# Side-chain replacements in a minibinder against a glutaredoxin domain-containing protein

The binder covered a mostly helical surface of its target, a glutaredoxin domain-containing protein, where nonpolar side chains lay among polar ones. Every structure and outcome described here was computed, and none was measured experimentally.

Target sequence: MITIYSKQGCAQCVTAENLCKMKGLEHKILKLDKDYQLEELQQLTGKQRMSMPVIVLADQTVTDVTGLAASLKR

Starting binder, 91 residues: MKILLKINEEKFAELKEKLARFNSGLADMFEFFIEAAEEGDIEEMEKTAKQIADALREIAEMRDDEDDEEEVEELIQALQEIVREFKKALS

Here is the predicted structure of the unmutated complex.
């Protein structure tokens, strides 16, 4: 299960979702202010500022779109 | 399948570069399109091309840049042409 922390108007979030669909990977899309609050992301990443999306891989690695794509090539 | 890949080799490199400049994640999606083409999986090529097209249009809408709209349609047409070429050759 891959979890994608997204928001409205996030181009890279669109890419992350599509990468999961392309490989048939089970994934979940969470929307800021609907499914989670920014504080939850700050606790997850340990940062006050972060770039969206924040992606949690099945092994619980927290990464971005580039890391997601790299994990799919293995 | 090598002949189709060789004929389109320059086009694949060009499309990947253009997609990467537009959005780096699109280049990653295009790598999967190339993999499908290498396997000769037309159904997967069609699915991947549609996903790239949908993502391109969504991203262009978010950027609200008229130059992006022209480039998006050009890229989509190029993807569709490749799919049609492979489909015809393998049918």

Initially, binder helix 2 met target Gln12, Thr15, Asn18, Leu19, Met22, Lys23, Ala69 and Leu72, while helix 3 ran from target Met22 past Val14 to Gly9, Cys10 and Ala11. Each trial modified, and was compared with, the best design so far, called the baseline. Replacements always refer to the binder.

## 1. G25N

G25N was disfavored by the calculation and was discarded. Gly25, in binder helix 2, had only grazed target Gln12, Thr15 and Val65. The variant could not be placed reliably, but there may have been too little room for a side chain.

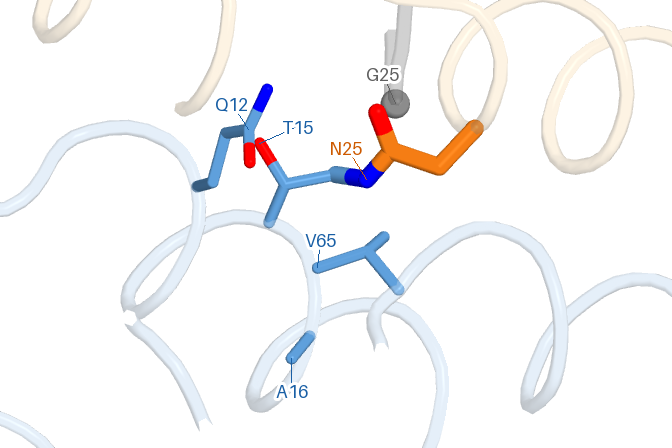
G25N near target Gln12, Thr15, Ala16 and Val65, with the old residue gray, the new one orange and the target blue. Only one of the repeated predictions is pictured each time, with dashes for its possible hydrogen bonds; the text counts only contacts that most of the models share.

## 2. S24R

With S24R, computed binding went up, and the variant became the baseline. Ser24 in binder helix 2 had hydrogen-bonded to target Gln12, whereas arginine merely brushed target Thr66. The benefit probably came from its neighbors: binder Asn23 gained a hydrogen bond to the backbone of target Ala11, and binder Leu26 settled against target Thr15.

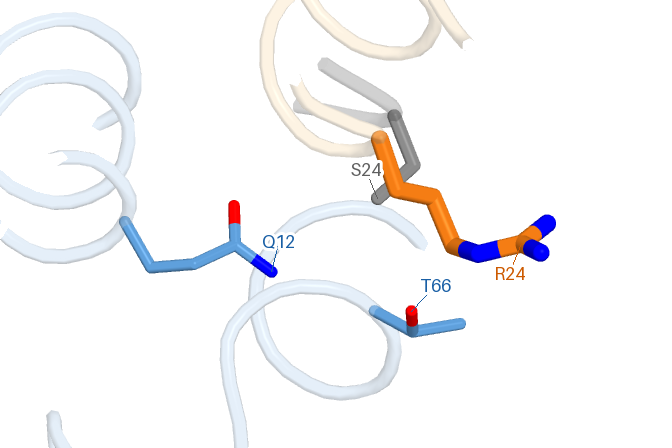
S24R with target Gln12 and Thr66.

## 3. D28G

D28G left predicted binding about the same and was not kept. Asp28 in binder helix 2 had rested against target Ala69, while glycine made only glancing contact with target Leu19 and Ala69. The aspartate apparently contributed little at this stage.

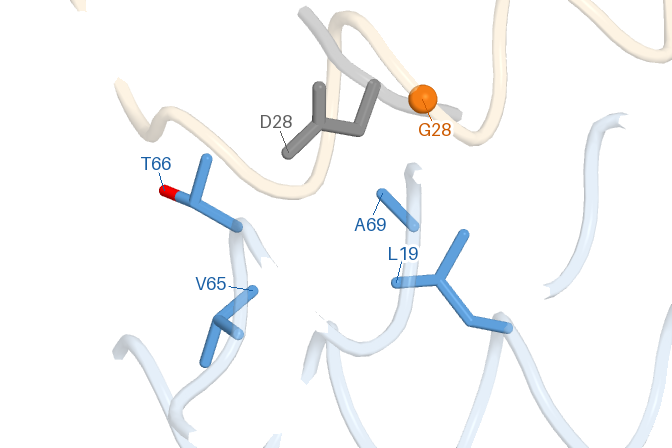
D28G with target Leu19, Val65, Thr66 and Ala69.

## 4. E31V

E31V was inferior by the score and was dropped. Glu31 in binder helix 2 had lightly touched target Lys73, and the variant's placement was uncertain. Valine may have removed a loose charge attraction or, being a poor helix former, unsettled the helix.

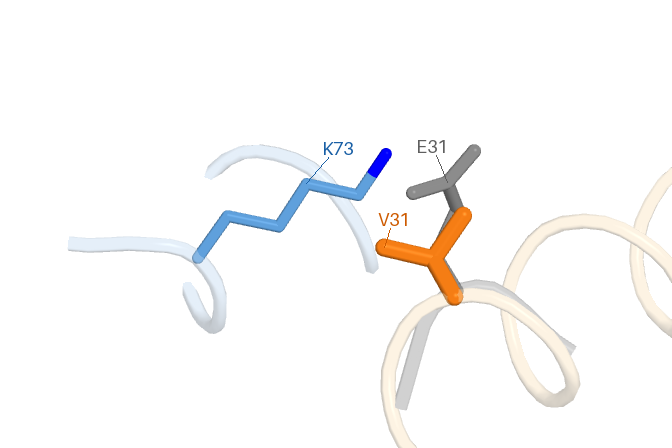
E31V beside target Lys73.

## 5. A55L

A55L was predicted to bind far worse, so the baseline stood. Ala55 in binder helix 3 had just reached target Val14 and Asn18. No dependable pose emerged with leucine, whose bulk perhaps held the two helices apart.

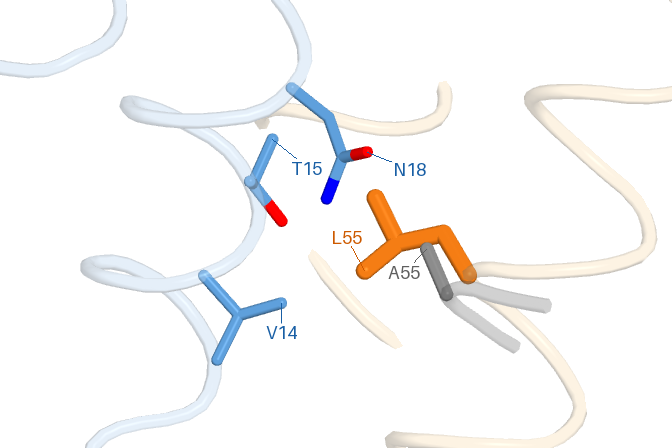
A55L with target Val14, Thr15 and Asn18.

## 6. E58I

The predicted effect of E58I was negative, and it was set aside. Glu58 in binder helix 3 had lain against target Val14. Although isoleucine might seem a natural partner for valine, the resulting complex was uncertain, and this position may prefer some polarity.

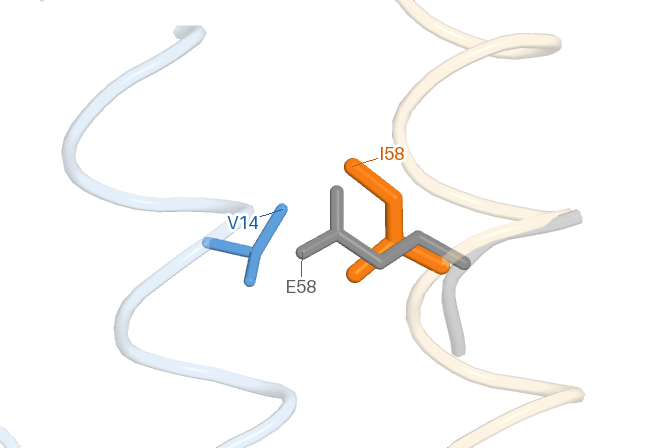
E58I beside target Val14.

## 7. N23W

Computed binding went down with N23W, which was not retained. Asn23, in a binder loop, had contacted target Gln12 and hydrogen-bonded to the backbone of target Ala11. The variant lacked a trustworthy pose; a large indole plausibly fitted poorly where a small amide had found polar partners.

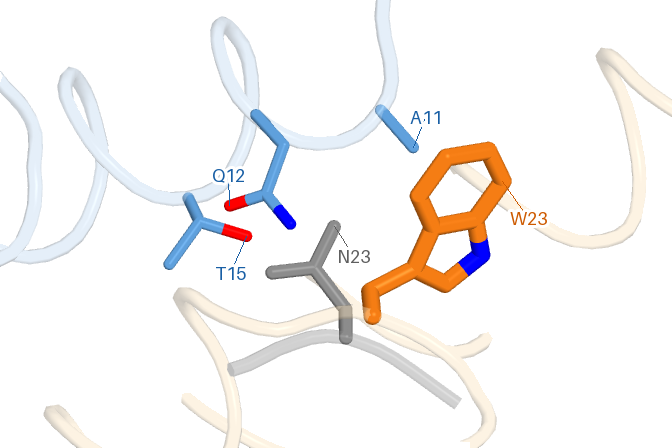
N23W with target Ala11, Gln12 and Thr15.

## 8. Q51Y+A55T

Q51Y+A55T was superior by the score and became the baseline. In binder helix 3, Gln51 had skimmed target Lys21 and Met22, whereas tyrosine packed against both, offering a flat ring to their long side chains. Thr55 exchanged alanine's marginal contacts for packing against target Thr15 and a hydrogen bond to target Asn18. Being smaller than leucine and carrying a hydroxyl, it probably suited this polar spot, although neither replacement could be credited alone.

Elsewhere, binder Phe32 reached target Lys73, binder Lys47 hydrogen-bonded to the backbone of target Met22, and binder Glu58 to target Asn18. Both contacts gained in trial 2 disappeared, as did that between binder Met29 and target Leu19.

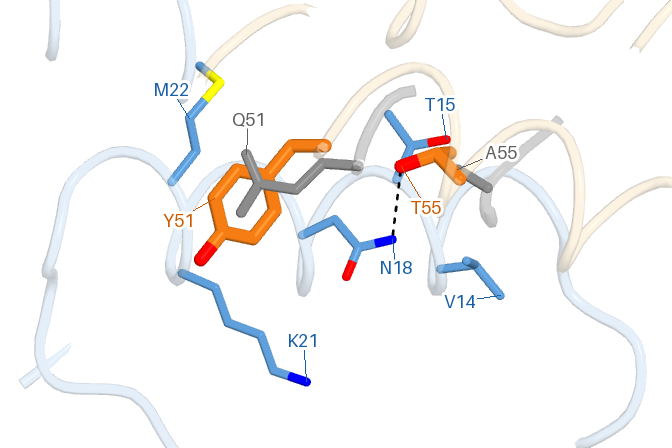
Q51Y+A55T with target Val14, Thr15, Asn18, Lys21 and Met22.

## 9. I59V

I59V made no appreciable difference to computed binding, and isoleucine stayed. Both side chains sat against target Ala11 from binder helix 3, suggesting that isoleucine's extra carbon was dispensable.

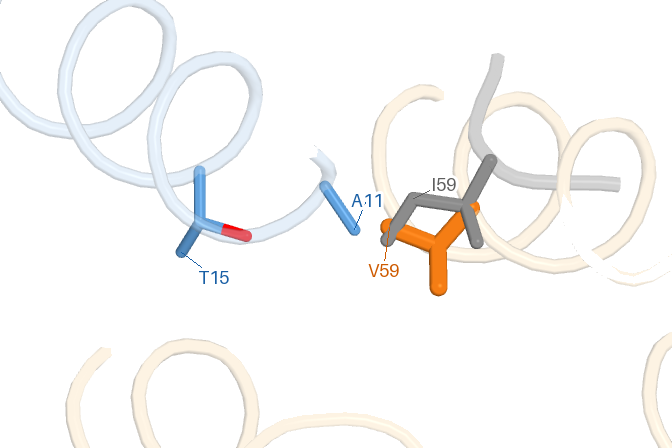
I59V with target Ala11 and Thr15.

## 10. I59K

I59K was strongly disfavored by the calculation and was rejected. Binder Ile59 had given target Ala11 a nonpolar partner. With lysine the binder could not be positioned with confidence, perhaps because a charge would have been buried there without compensation.

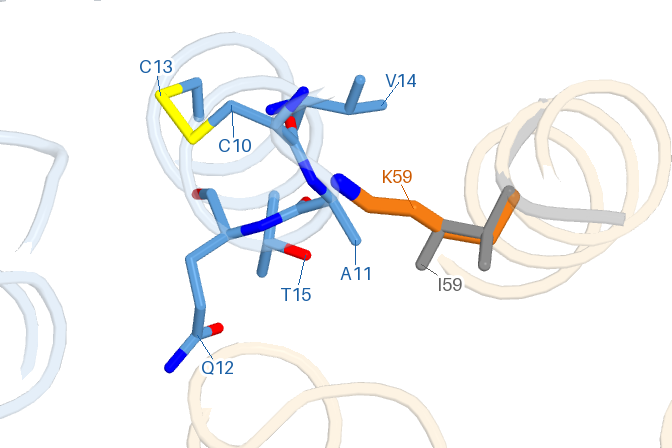
I59K laid onto the earlier design's pose, with target Cys10, Ala11, Gln12, Cys13, Val14 and Thr15.

## 11. E58T

The predicted effect of E58T was neutral, leaving the baseline unchanged. Threonine kept glutamate's contact with target Val14 but not its hydrogen bond to target Asn18, so that bond seemed nonessential. Threonine is β-branched like isoleucine, which suggests that size or polarity, more than branching, explained trial 6, though the baselines differed.

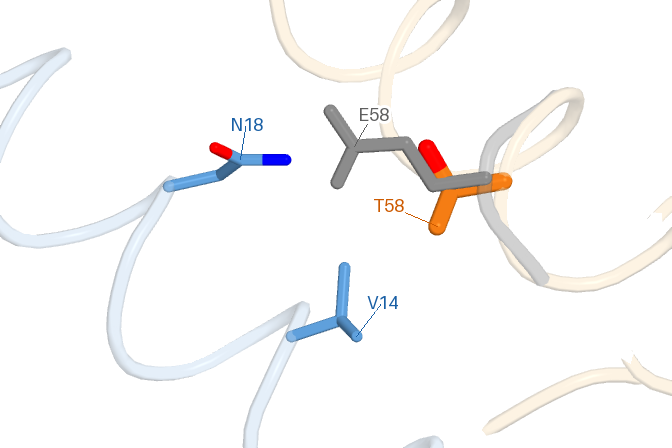
E58T with target Val14 and Asn18.

## 12. I59F

I59F was predicted to bind worse and was not adopted. Phenylalanine still contacted target Ala11, but binder Glu58 lost its hydrogen bond to target Asn18. Because that loss was tolerated in trial 11, the likelier explanation was an awkward fit of the larger ring.

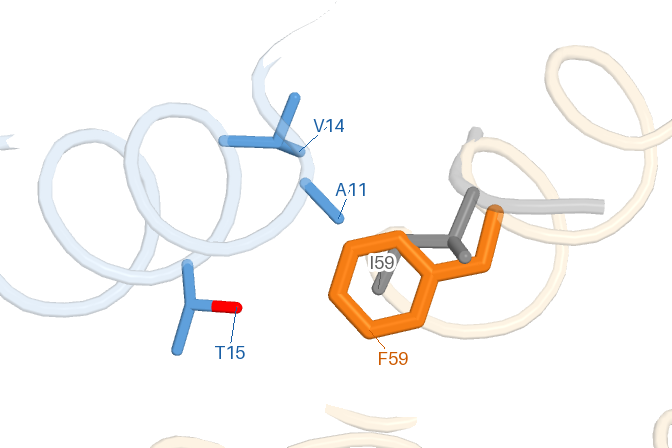
I59F with target Ala11, Val14 and Thr15.

## 13. R24M+E58Q

R24M+E58Q was roughly level with the baseline by the score and was not carried forward. Methionine, like arginine, only grazed target Gln12 and Thr66. Glutamine preserved glutamate's contact with target Val14 and its hydrogen bond to target Asn18. Unless opposing effects canceled, neither binder position needed a charge.

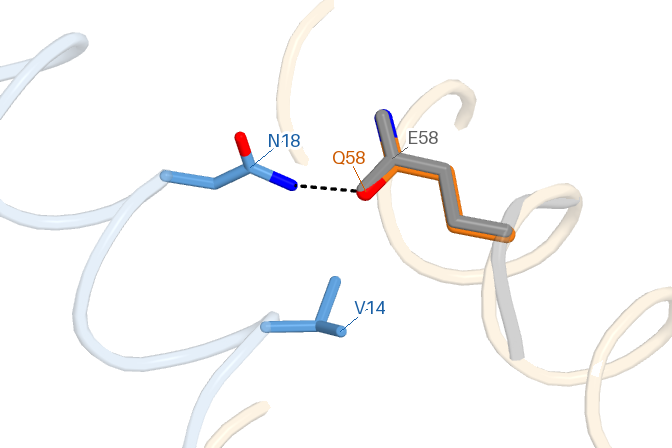
E58Q with target Val14 and Asn18.

## 14. N23Q+D54K

N23Q+D54K was favored by the calculation and became the baseline. Binder Gln23 kept asparagine's contact with target Gln12 and hydrogen bond to target Thr15, and its longer side chain also bonded to the backbone of target Ala11. In binder helix 3, Asp54 had scarcely reached target Asn18; lysine hydrogen-bonded to it, despite approaching the like charge of target Lys21. Binder Tyr51 also gained contact with target Asn18. The share of each replacement remained unresolved.

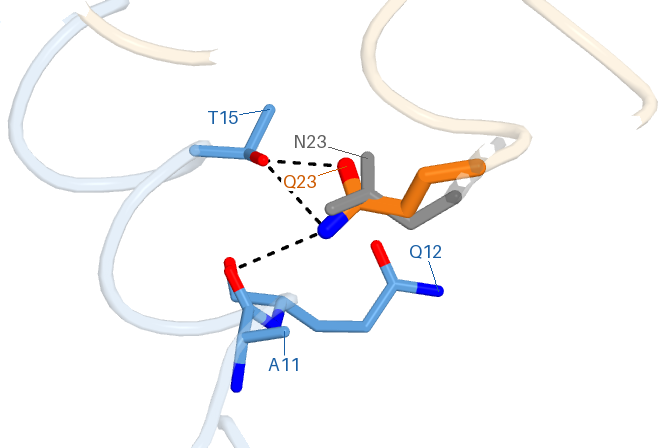
N23Q with target Ala11, Gln12 and Thr15.

## 15. V72A

V72A had a positive predicted effect and was kept. Neither valine nor alanine at this position in binder helix 4 made lasting contact with the target. However, binder Gln23 now packed against target Ala11, and both it and the backbone of binder Gly25 hydrogen-bonded to target Gln12. Altered packing within the binder may have shifted this region, but the contacts did not reveal how.

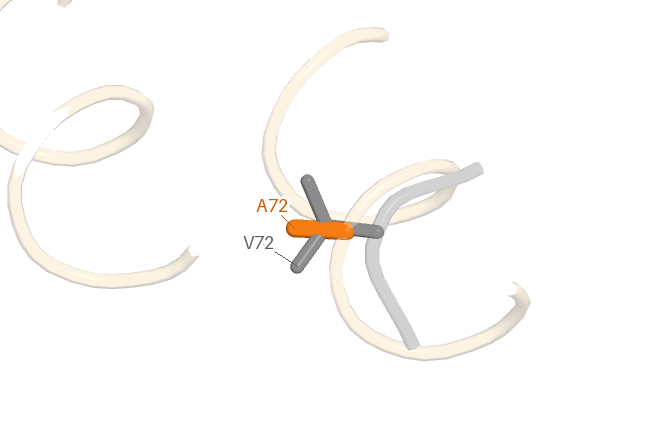
V72A, with no target residue close enough to be drawn.

## 16. K47F

K47F was predicted to bind better and was retained. Lys47 in binder helix 3 had hydrogen-bonded to the backbone of target Met22; phenylalanine instead packed against that residue. Aromatic rings pair well with methionine, and the added enclosure probably outweighed the lost bond. Binder Lys54 also gained packing against target Asn18, and binder Met62 against target Val14.

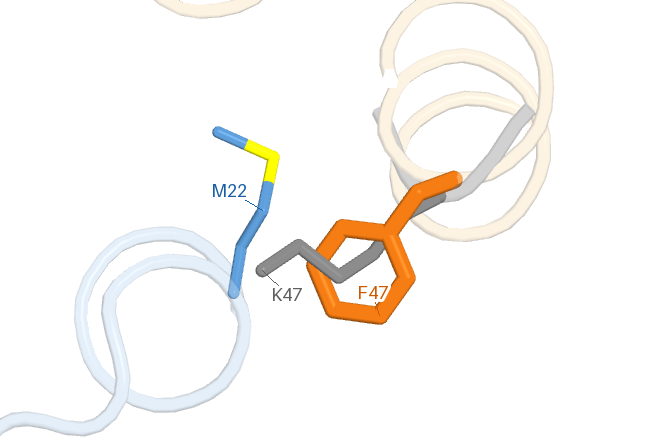
K47F beside target Met22.

## What the predictions favor at this surface

The best design carried N23Q+S24R+K47F+Q51Y+D54K+A55T+V72A. It was far superior to the start by the score, with a confidently predicted interface.

Final binder: MKILLKINEEKFAELKEKLARFQRGLADMFEFFIEAAEEGDIEEMEFTAKYIAKTLREIAEMRDDEDDEEEAEELIQALQEIVREFKKALS

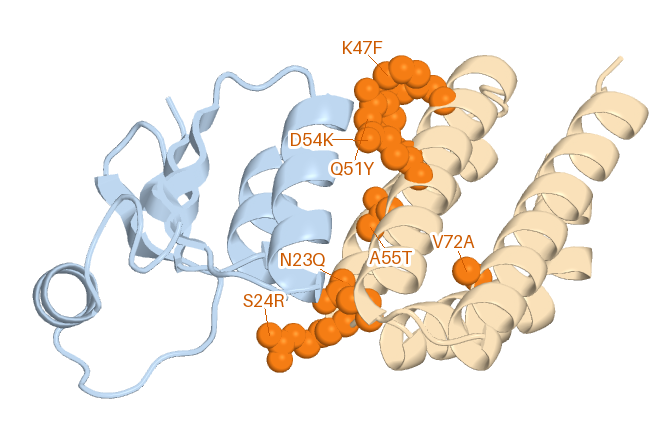
The whole final complex, with the target pale blue, the binder pale orange and side chains differing from the start as orange spheres.

The predictions favored aromatic enclosure of target Met22 by binder Phe32, Phe47 and Tyr51, assisted by Thr48. Binder Met29 and Phe32 covered target Leu19, and binder Ile59 and Met62 covered target Ala11 and Val14. Binder positions 29, 32, 48 and 62 were never varied, so their roles rested on contacts alone.

Between these nonpolar contacts, the calculation favored hydrogen-bonding partners: an amide at binder position 23 for target Gln12 and Thr15, and binder Lys54 and Thr55 for target Asn18. Binder position 58 accepted several polar side chains, position 59 suited isoleucine or valine, and position 25 did better as glycine than as asparagine.

On the binder, the predictions argued against tryptophan at 23, valine at 31, isoleucine at 58, phenylalanine at 59 and, most strongly, leucine at 55 or lysine at 59.